The target is ferredoxin from Actinomycetes.

Target sequence: MSTAWRIGVDERRCIGTSICAGTAPEHFRLVDGVSTPLADVVAPSEVILAAADSCPVEAITVRDTTDDRLIAPQE

Starting nanobody, numbered sequentially along the chain: QVQLQESGGGLVQAGGSLRLSCAASGSSFSFSALTWYRQAPGKQREWVATMNIYGLTFYASSVEGRFTLSRDNAKNTVYLQMNSLKPEDTAVYYCNLKRRGRKYWGQGTQVTVSS

Modelled complex:
Amino acid sequence: MSTAWRIGVDERRCIGTSICAGTAPEHFRLVDGVSTPLADVVAPSEVILAAADSCPVEAITVRDTTDDRLIAPQE
Amino acid sequence: QVQLQESGGGLVQAGGSLRLSCAASGSSFSFSALTWYRQAPGKQREWVATMNIYGLTFYASSVEGRFTLSRDNAKNTVYLQMNSLKPEDTAVYYCNLKRRGRKYWGQGTQVTVSS
């Protein structure tokens, strides 16, 4: 049994800042100006949270796959 | 609880400079991304600049080359140096800190650039 996270990107919010790819290049790239996860189900990692935290429009979401709890961004 | 206090705003003539400060209390900047936003009257809040947890800086195209982020970890403060100011830079500037998915906002500081 392993914990995993699901990464989502709201394309309508993404403004193409490259922050996520610059922060977490093993997990994100820009595709046509949109931040795109390389894999959408991943092991928990602080660098993934850093990319989500760095997004100025909060386009990146991180959820726990076991209970769908929103890990980032939190209110 | 983390609290953020912006300071350094004011009135300045076009072409002038200001340095904004965002000081955090209740926590350090460790594992934190810090973002400056601004909001002019009647407009939506817009992104200005971000420093990620590694200290890498990113800027909106409208301010790149004129604004510079820096951080003083001993004072738990991030600075936004604003040079070559233009009237369109007039806004309330807000700092925002995100750490491990949680976010915190300051109250804002007014910057007014006269022509």

All structures and binding outcomes here are computed predictions, with no measured affinities behind them.

Trial 1 introduces p.Tyr54Lys, p.Lys98Ser and p.Lys103Met into the starting nanobody, the first parent. The modelled interaction gets weaker. In the parent, Tyr54 rests against target Thr23 and Val47, both CDR3 lysines form salt bridges with target Glu58, and Lys103 also pairs with target Glu75. The variant has no reliable pose, plausibly because those charge pairs are gone.

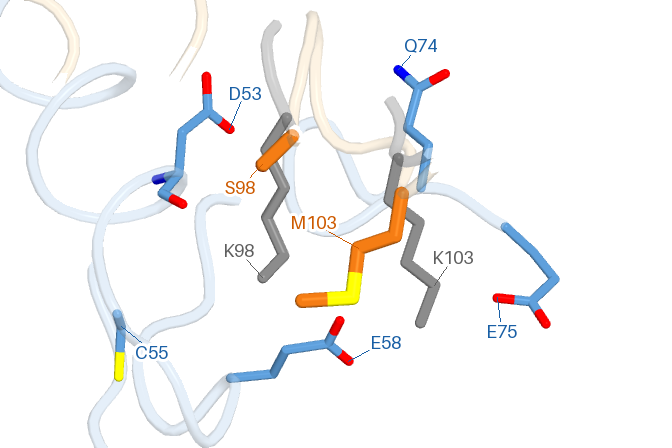
Mutations p.Lys103Met and p.Lys98Ser, laid onto the parent's pose near target Asp53, Glu58 and Glu75, with old side chains gray, new ones orange and target residues blue. Each close-up shows one of several predicted models, with close polar atoms joined by dashes; the discussion ignores those that don't recur across predictions.

Trial 2 combines p.Ile53Val, p.Arg100Gln and p.Arg102Phe. The modelled interaction is essentially unchanged, so the parent stays. Valine still touches target Ala50, and Phe102 leans on target Gln74. Gln100 gives up the salt bridge to target Glu46 but keeps the backbone hydrogen bond to target Asp53, suggesting that this bridge is dispensable or compensated.

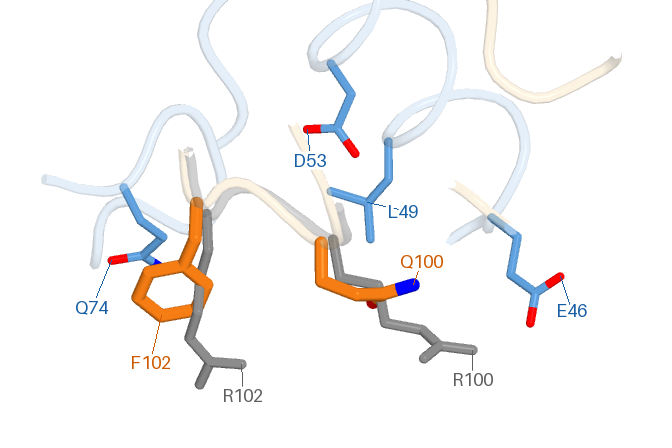
Mutations p.Arg100Gln and p.Arg102Phe with target Glu46, Asp53 and Gln74.

With p.Lys98Asn, p.Arg100Tyr and p.Lys103Ile in trial 3, the modelled interaction weakens. No dependable pose emerges. The positive partners of target Glu46, Glu58 and Glu75 all disappear together, which probably suits this acidic surface poorly.

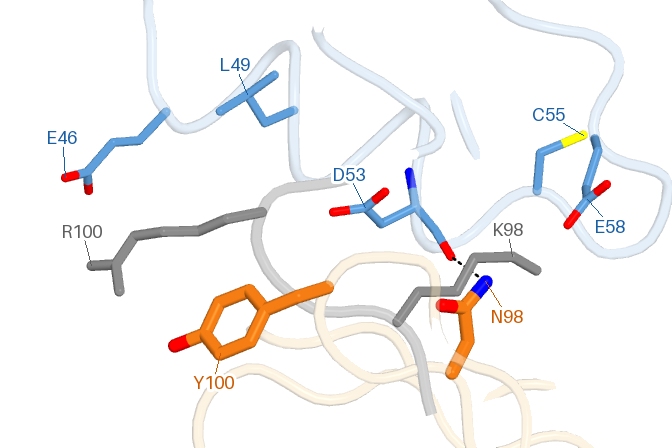
Mutations p.Lys98Asn and p.Arg100Tyr near target Glu46, Asp53 and Glu58.

Trial 4 makes one CDR2 mutation, p.Phe58Ile. The modelled interaction becomes much stronger, and this variant is the new parent. Phenylalanine lay only against target Ile19, whereas isoleucine also reaches target Thr17 and Pro56. A compact, branched side chain seems to fit this loop surface better than a flat ring. Nearby, binder Asn52 gains contact with target Ile19, while framework Trp47 loses it.

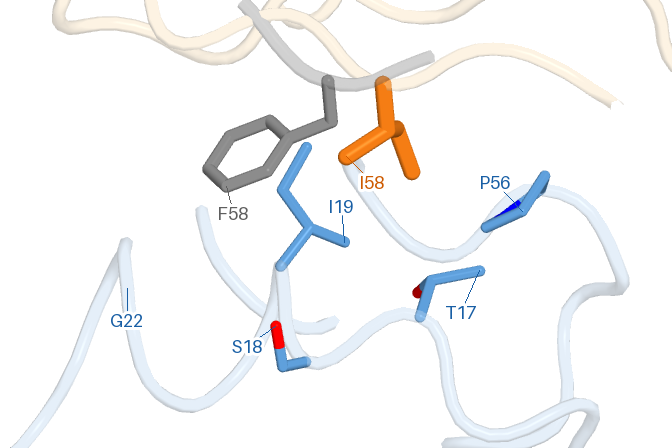
Mutation p.Phe58Ile with target Thr17, Ile19 and Pro56.

In trial 5, p.Asn52Arg, p.Lys98Arg and p.Lys103Tyr leave the modelled interaction far weaker, without a trustworthy pose. Position 98 stays positive, but Tyr103 cannot form the lysine's salt bridges, and a long arginine replaces the asparagine that hydrogen-bonds to target Thr23. Their effects cannot be separated.

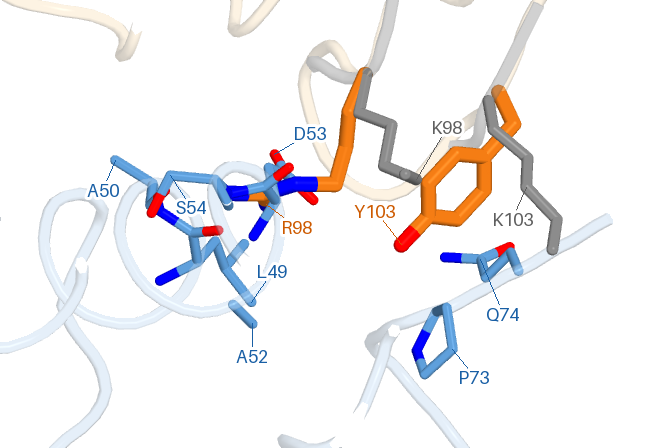
Mutations p.Lys103Tyr and p.Lys98Arg, laid onto the parent's pose near target Asp53, Pro73 and Gln74.

Trial 6 tests p.Asn52Ser alone. The modelled interaction weakens sharply. Serine still touches target Ile19 but loses the hydrogen bond to target Thr23, presumably because it is too short. Binder Thr50 also slips off target Ser54, so the asparagine may help seat CDR2 as a whole.

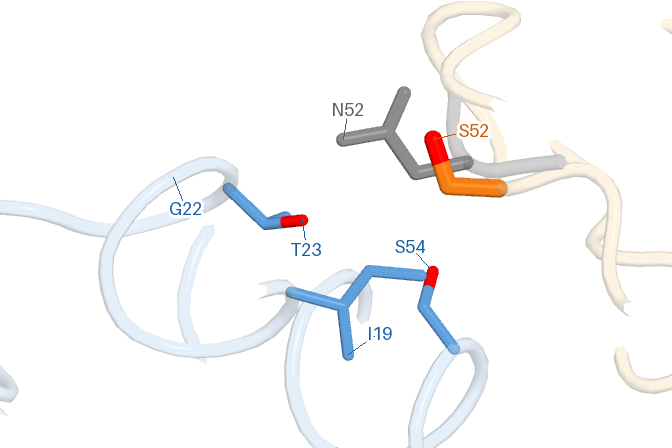
Mutation p.Asn52Ser with target Ile19, Thr23 and Ser54.

Trial 7 brings p.Leu34Met, p.Ile58Tyr and p.Lys103His, and a much weaker modelled interaction follows. The pose is unresolved. Leu34 had no stable target contact, so the likelier causes are the ring at 58 and the mostly neutral histidine, a poor partner for target Glu58 and Glu75.

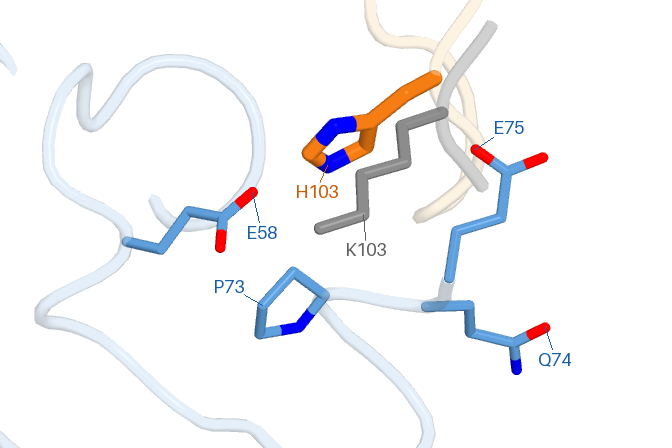
Mutation p.Lys103His near target Glu58 and Glu75.

For p.Leu56Ile, p.Lys98Pro and p.Arg100Ser in trial 8, the modelled interaction is far weaker and the placement uncertain. The parent's Leu56 lies against target Gly22, a contact isoleucine could conceivably keep. Proline and serine, however, cannot pair with target Glu58 and Glu46, and proline may also distort CDR3.

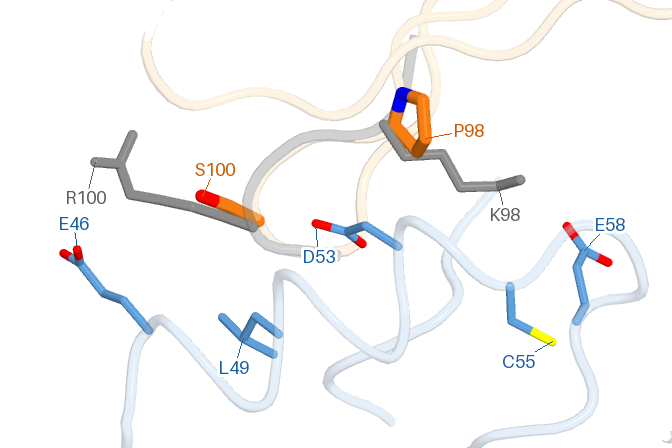
Mutations p.Arg100Ser and p.Lys98Pro near target Glu46, Asp53 and Glu58.

Trial 9 joins p.Thr50Arg, p.Leu56Val and p.Lys98Arg. The modelled interaction loses much of its strength, and no convincing pose remains. Thr50 sits against target Ser54, where arginine may be too bulky, and valine shortens the side chain facing target Gly22. Position 98 keeps its charge.

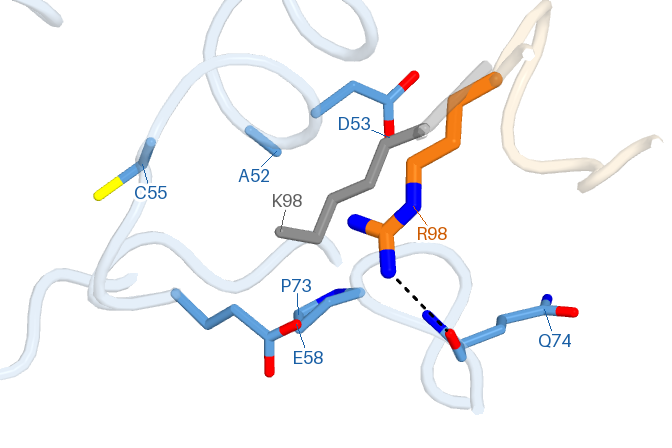
Mutation p.Lys98Arg near target Asp53 and Glu58.

In trial 10, p.Thr50Ser, p.Asn52Met and p.Arg100Ser make the modelled interaction much weaker. With no reliable pose, the explanation rests on the parent's contacts. Methionine lacks the amide that bonds to target Thr23, and the serines offer less surface to target Ser54 and Glu46.

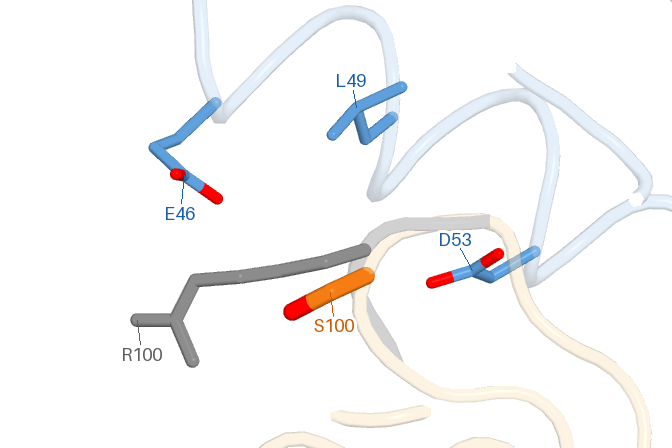
Mutation p.Arg100Ser near target Glu46, Leu49 and Asp53.

Trial 11 alters CDR2 with p.Tyr54Asn, p.Leu56Asn and p.Ile58Tyr. The modelled interaction gets weaker. Asn54 only grazes target Thr23, Asn56 loses steady contact with target Gly22, and Tyr58 keeps target Ile19 but not Thr17 or Pro56. Thinner packing along the loop is the likely cost.

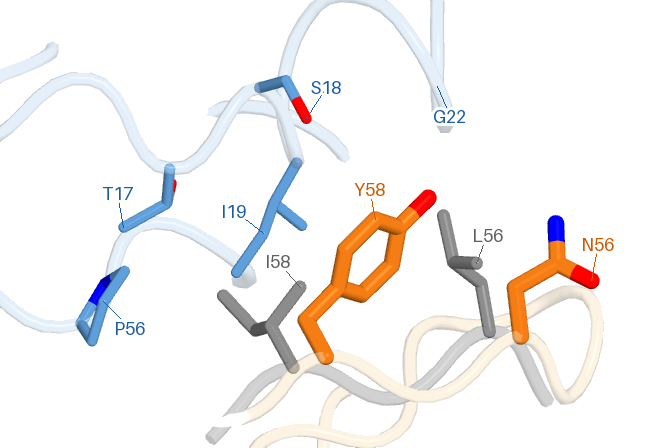
Mutations p.Ile58Tyr and p.Leu56Asn with target Thr17, Ile19, Gly22 and Pro56.

Trial 12 carries p.Phe31Lys, p.Asn52Asp and p.Gly101Thr. Here the modelled interaction is greatly weakened. Position 31 stays clear of the target, and Asp52 keeps the hydrogen bond to target Thr23. Thr101 adds packing against target Leu49, Ile71, Ala72 and Gln74, but loses glycine's backbone-to-backbone bond with that glutamine. The lost bond, or a new negative charge facing an acidic protein, may outweigh the extra packing.

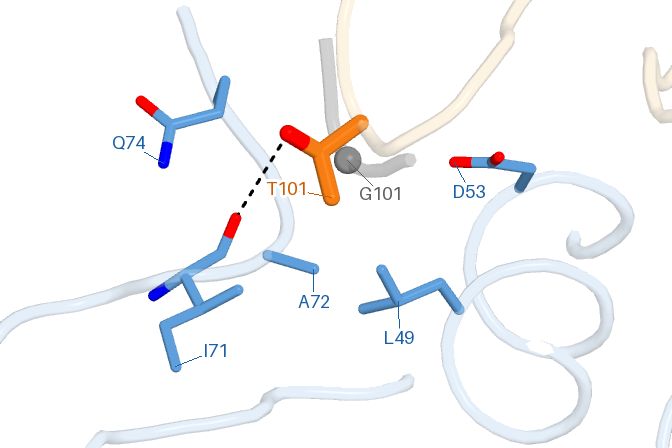
Mutation p.Gly101Thr with target Leu49, Ile71, Ala72 and Gln74.

The single mutation p.Arg99Lys in trial 13 leaves the modelled interaction about level, and it is not retained. Both side chains merely brush target Asp53, consistent with a peripheral position.

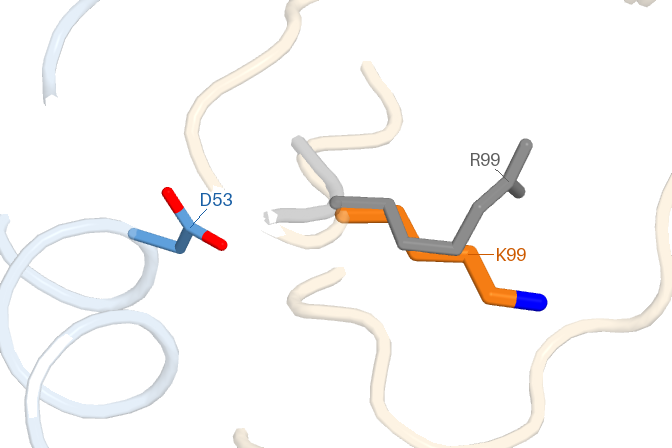
Mutation p.Arg99Lys beside target Asp53.

Trial 14 combines p.Leu56Met, p.Lys98Arg and p.Arg100Tyr. The modelled interaction gets stronger, and all three enter the parent. Flexible Met56 keeps target Gly22 and adds hydrophobic contact with target Ile19. Arg98 preserves the salt bridge to target Glu58. Tyr100 lies against target Glu46 without a salt bridge and retains the backbone bond to target Asp53. No one mutation can be credited, but the earlier setbacks involving Arg98 or Tyr100 probably owed more to their companions.

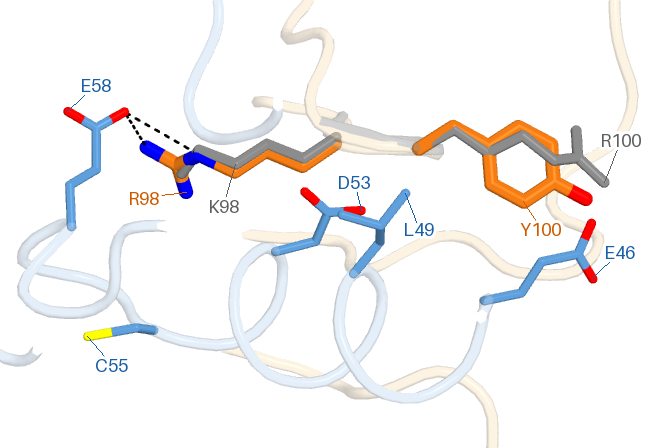
Mutations p.Arg100Tyr and p.Lys98Arg with target Glu46, Asp53 and Glu58.

With p.Arg98Val, p.Arg99His and p.Tyr100Asp in trial 15, the modelled interaction weakens markedly and the pose becomes uncertain. Valine cannot pair with target Glu58, and aspartate puts negative charge where tyrosine lay beside target Glu46 and Asp53. Repulsion probably compounds the lost attraction.

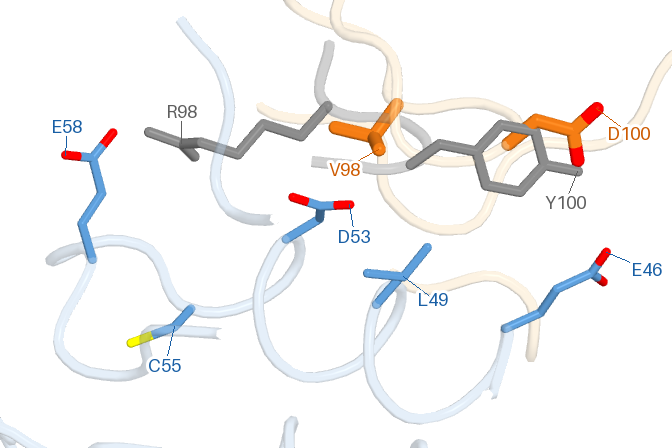
Mutations p.Tyr100Asp and p.Arg98Val near target Glu46, Asp53 and Glu58.

Trial 16 introduces p.Phe31Glu, p.Ile53Pro and p.Arg99Val. The modelled interaction strengthens, making this the parent. In CDR1, Glu31 abandons the phenylalanine's contacts with target Glu46 and Ala50. Pro53 keeps target Ala50 but loses Thr23, Val99 scarcely meets the target, and binder Tyr54 gains target Val47. These contacts do not explain the gain, although proline might stiffen CDR2 in a useful shape.

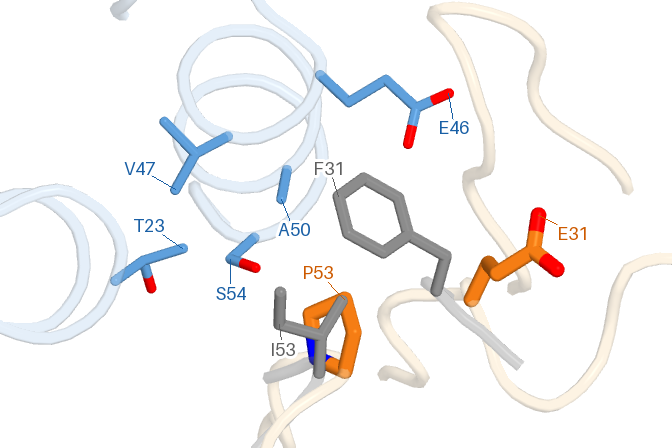
Mutations p.Ile53Pro and p.Phe31Glu with target Thr23, Glu46, Val47 and Ala50.

In trial 17, p.Tyr54Asn, p.Arg98Lys and p.Arg102Tyr give a weaker modelled interaction. Lys98 still pairs with target Glu58, and Tyr102 still touches target Gln74. The visible loss is at 54, where asparagine cannot reproduce the ring's packing against target Thr23 and Val47, making it the leading suspect.

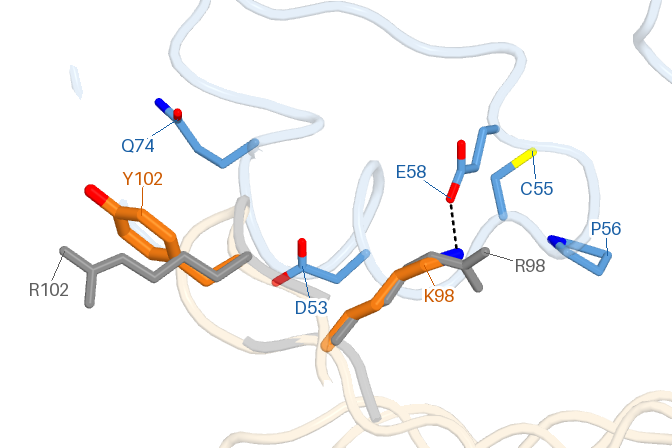
Mutations p.Arg98Lys and p.Arg102Tyr with target Asp53, Glu58 and Gln74.

Trial 18 makes p.Pro53Ala, p.Ile58Phe and p.Tyr100Arg. The modelled interaction gets far weaker. Ala53 hardly reaches target Ala50, and Phe58 loses target Thr17 and Pro56. Arg100 restores the salt bridge to target Glu46 but gives up tyrosine's packing on target Leu49 and backbone bond to target Gln74. Reversing the gain of trial 4 probably accounts for part of the decline.

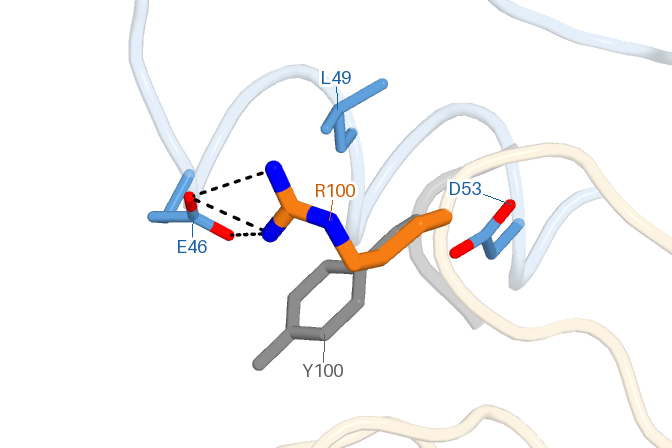
Mutation p.Tyr100Arg with target Glu46, Leu49 and Asp53.

The best design is the variant from trial 16, with a confidently predicted interface and a modelled interaction much stronger than at the start. It carries p.Phe31Glu, p.Ile53Pro, p.Leu56Met, p.Phe58Ile, p.Lys98Arg, p.Arg99Val and p.Arg100Tyr.

Final sequence: QVQLQESGGGLVQAGGSLRLSCAASGSSFSESALTWYRQAPGKQREWVATMNPYGMTIYASSVEGRFTLSRDNAKNTVYLQMNSLKPEDTAVYYCNLRVYGRKYWGQGTQVTVSS

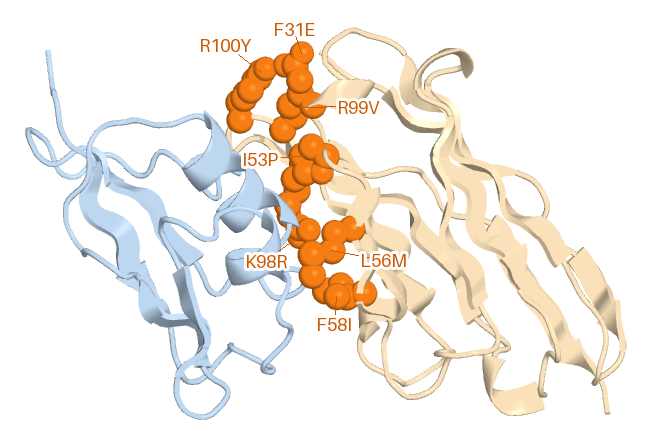
The final complex, with the target pale blue, the binder pale orange and side chains that differ from the start as orange spheres.

The predictions favor a binder that fits closely around target Thr17, Ile19 and Pro56 while offering positive charge to target Glu58. For the fit, the clearest preferences are isoleucine at binder position 58 and asparagine at 52, hydrogen-bonded to target Thr23, since both were tested through single mutations. Grouped mutations support Tyr54 against target Thr23 and Val47, a hydrophobic residue such as Met56 over target Gly22, and Pro53 against target Ala50. Binder Ala33, Tyr37, Trp47 and Thr50 complete this surface.

In CDR3, the predictions favor arginine or lysine at 98 and lysine at 103, both pairing with target Glu58. Binder Tyr100 and Gly101 supply backbone hydrogen bonds to target Asp53 and Gln74, and a salt bridge to target Glu46 appears optional. Binder positions 31 and 99 contribute little direct contact.

The predictions argue against an aromatic ring at binder position 58 and against serine at 52. Less certainly, because they came with other mutations, they disfavor uncharged residues at 98 or 103, asparagine at 54, a bulky residue at 50, aspartate at 52 or 100, and threonine in place of Gly101.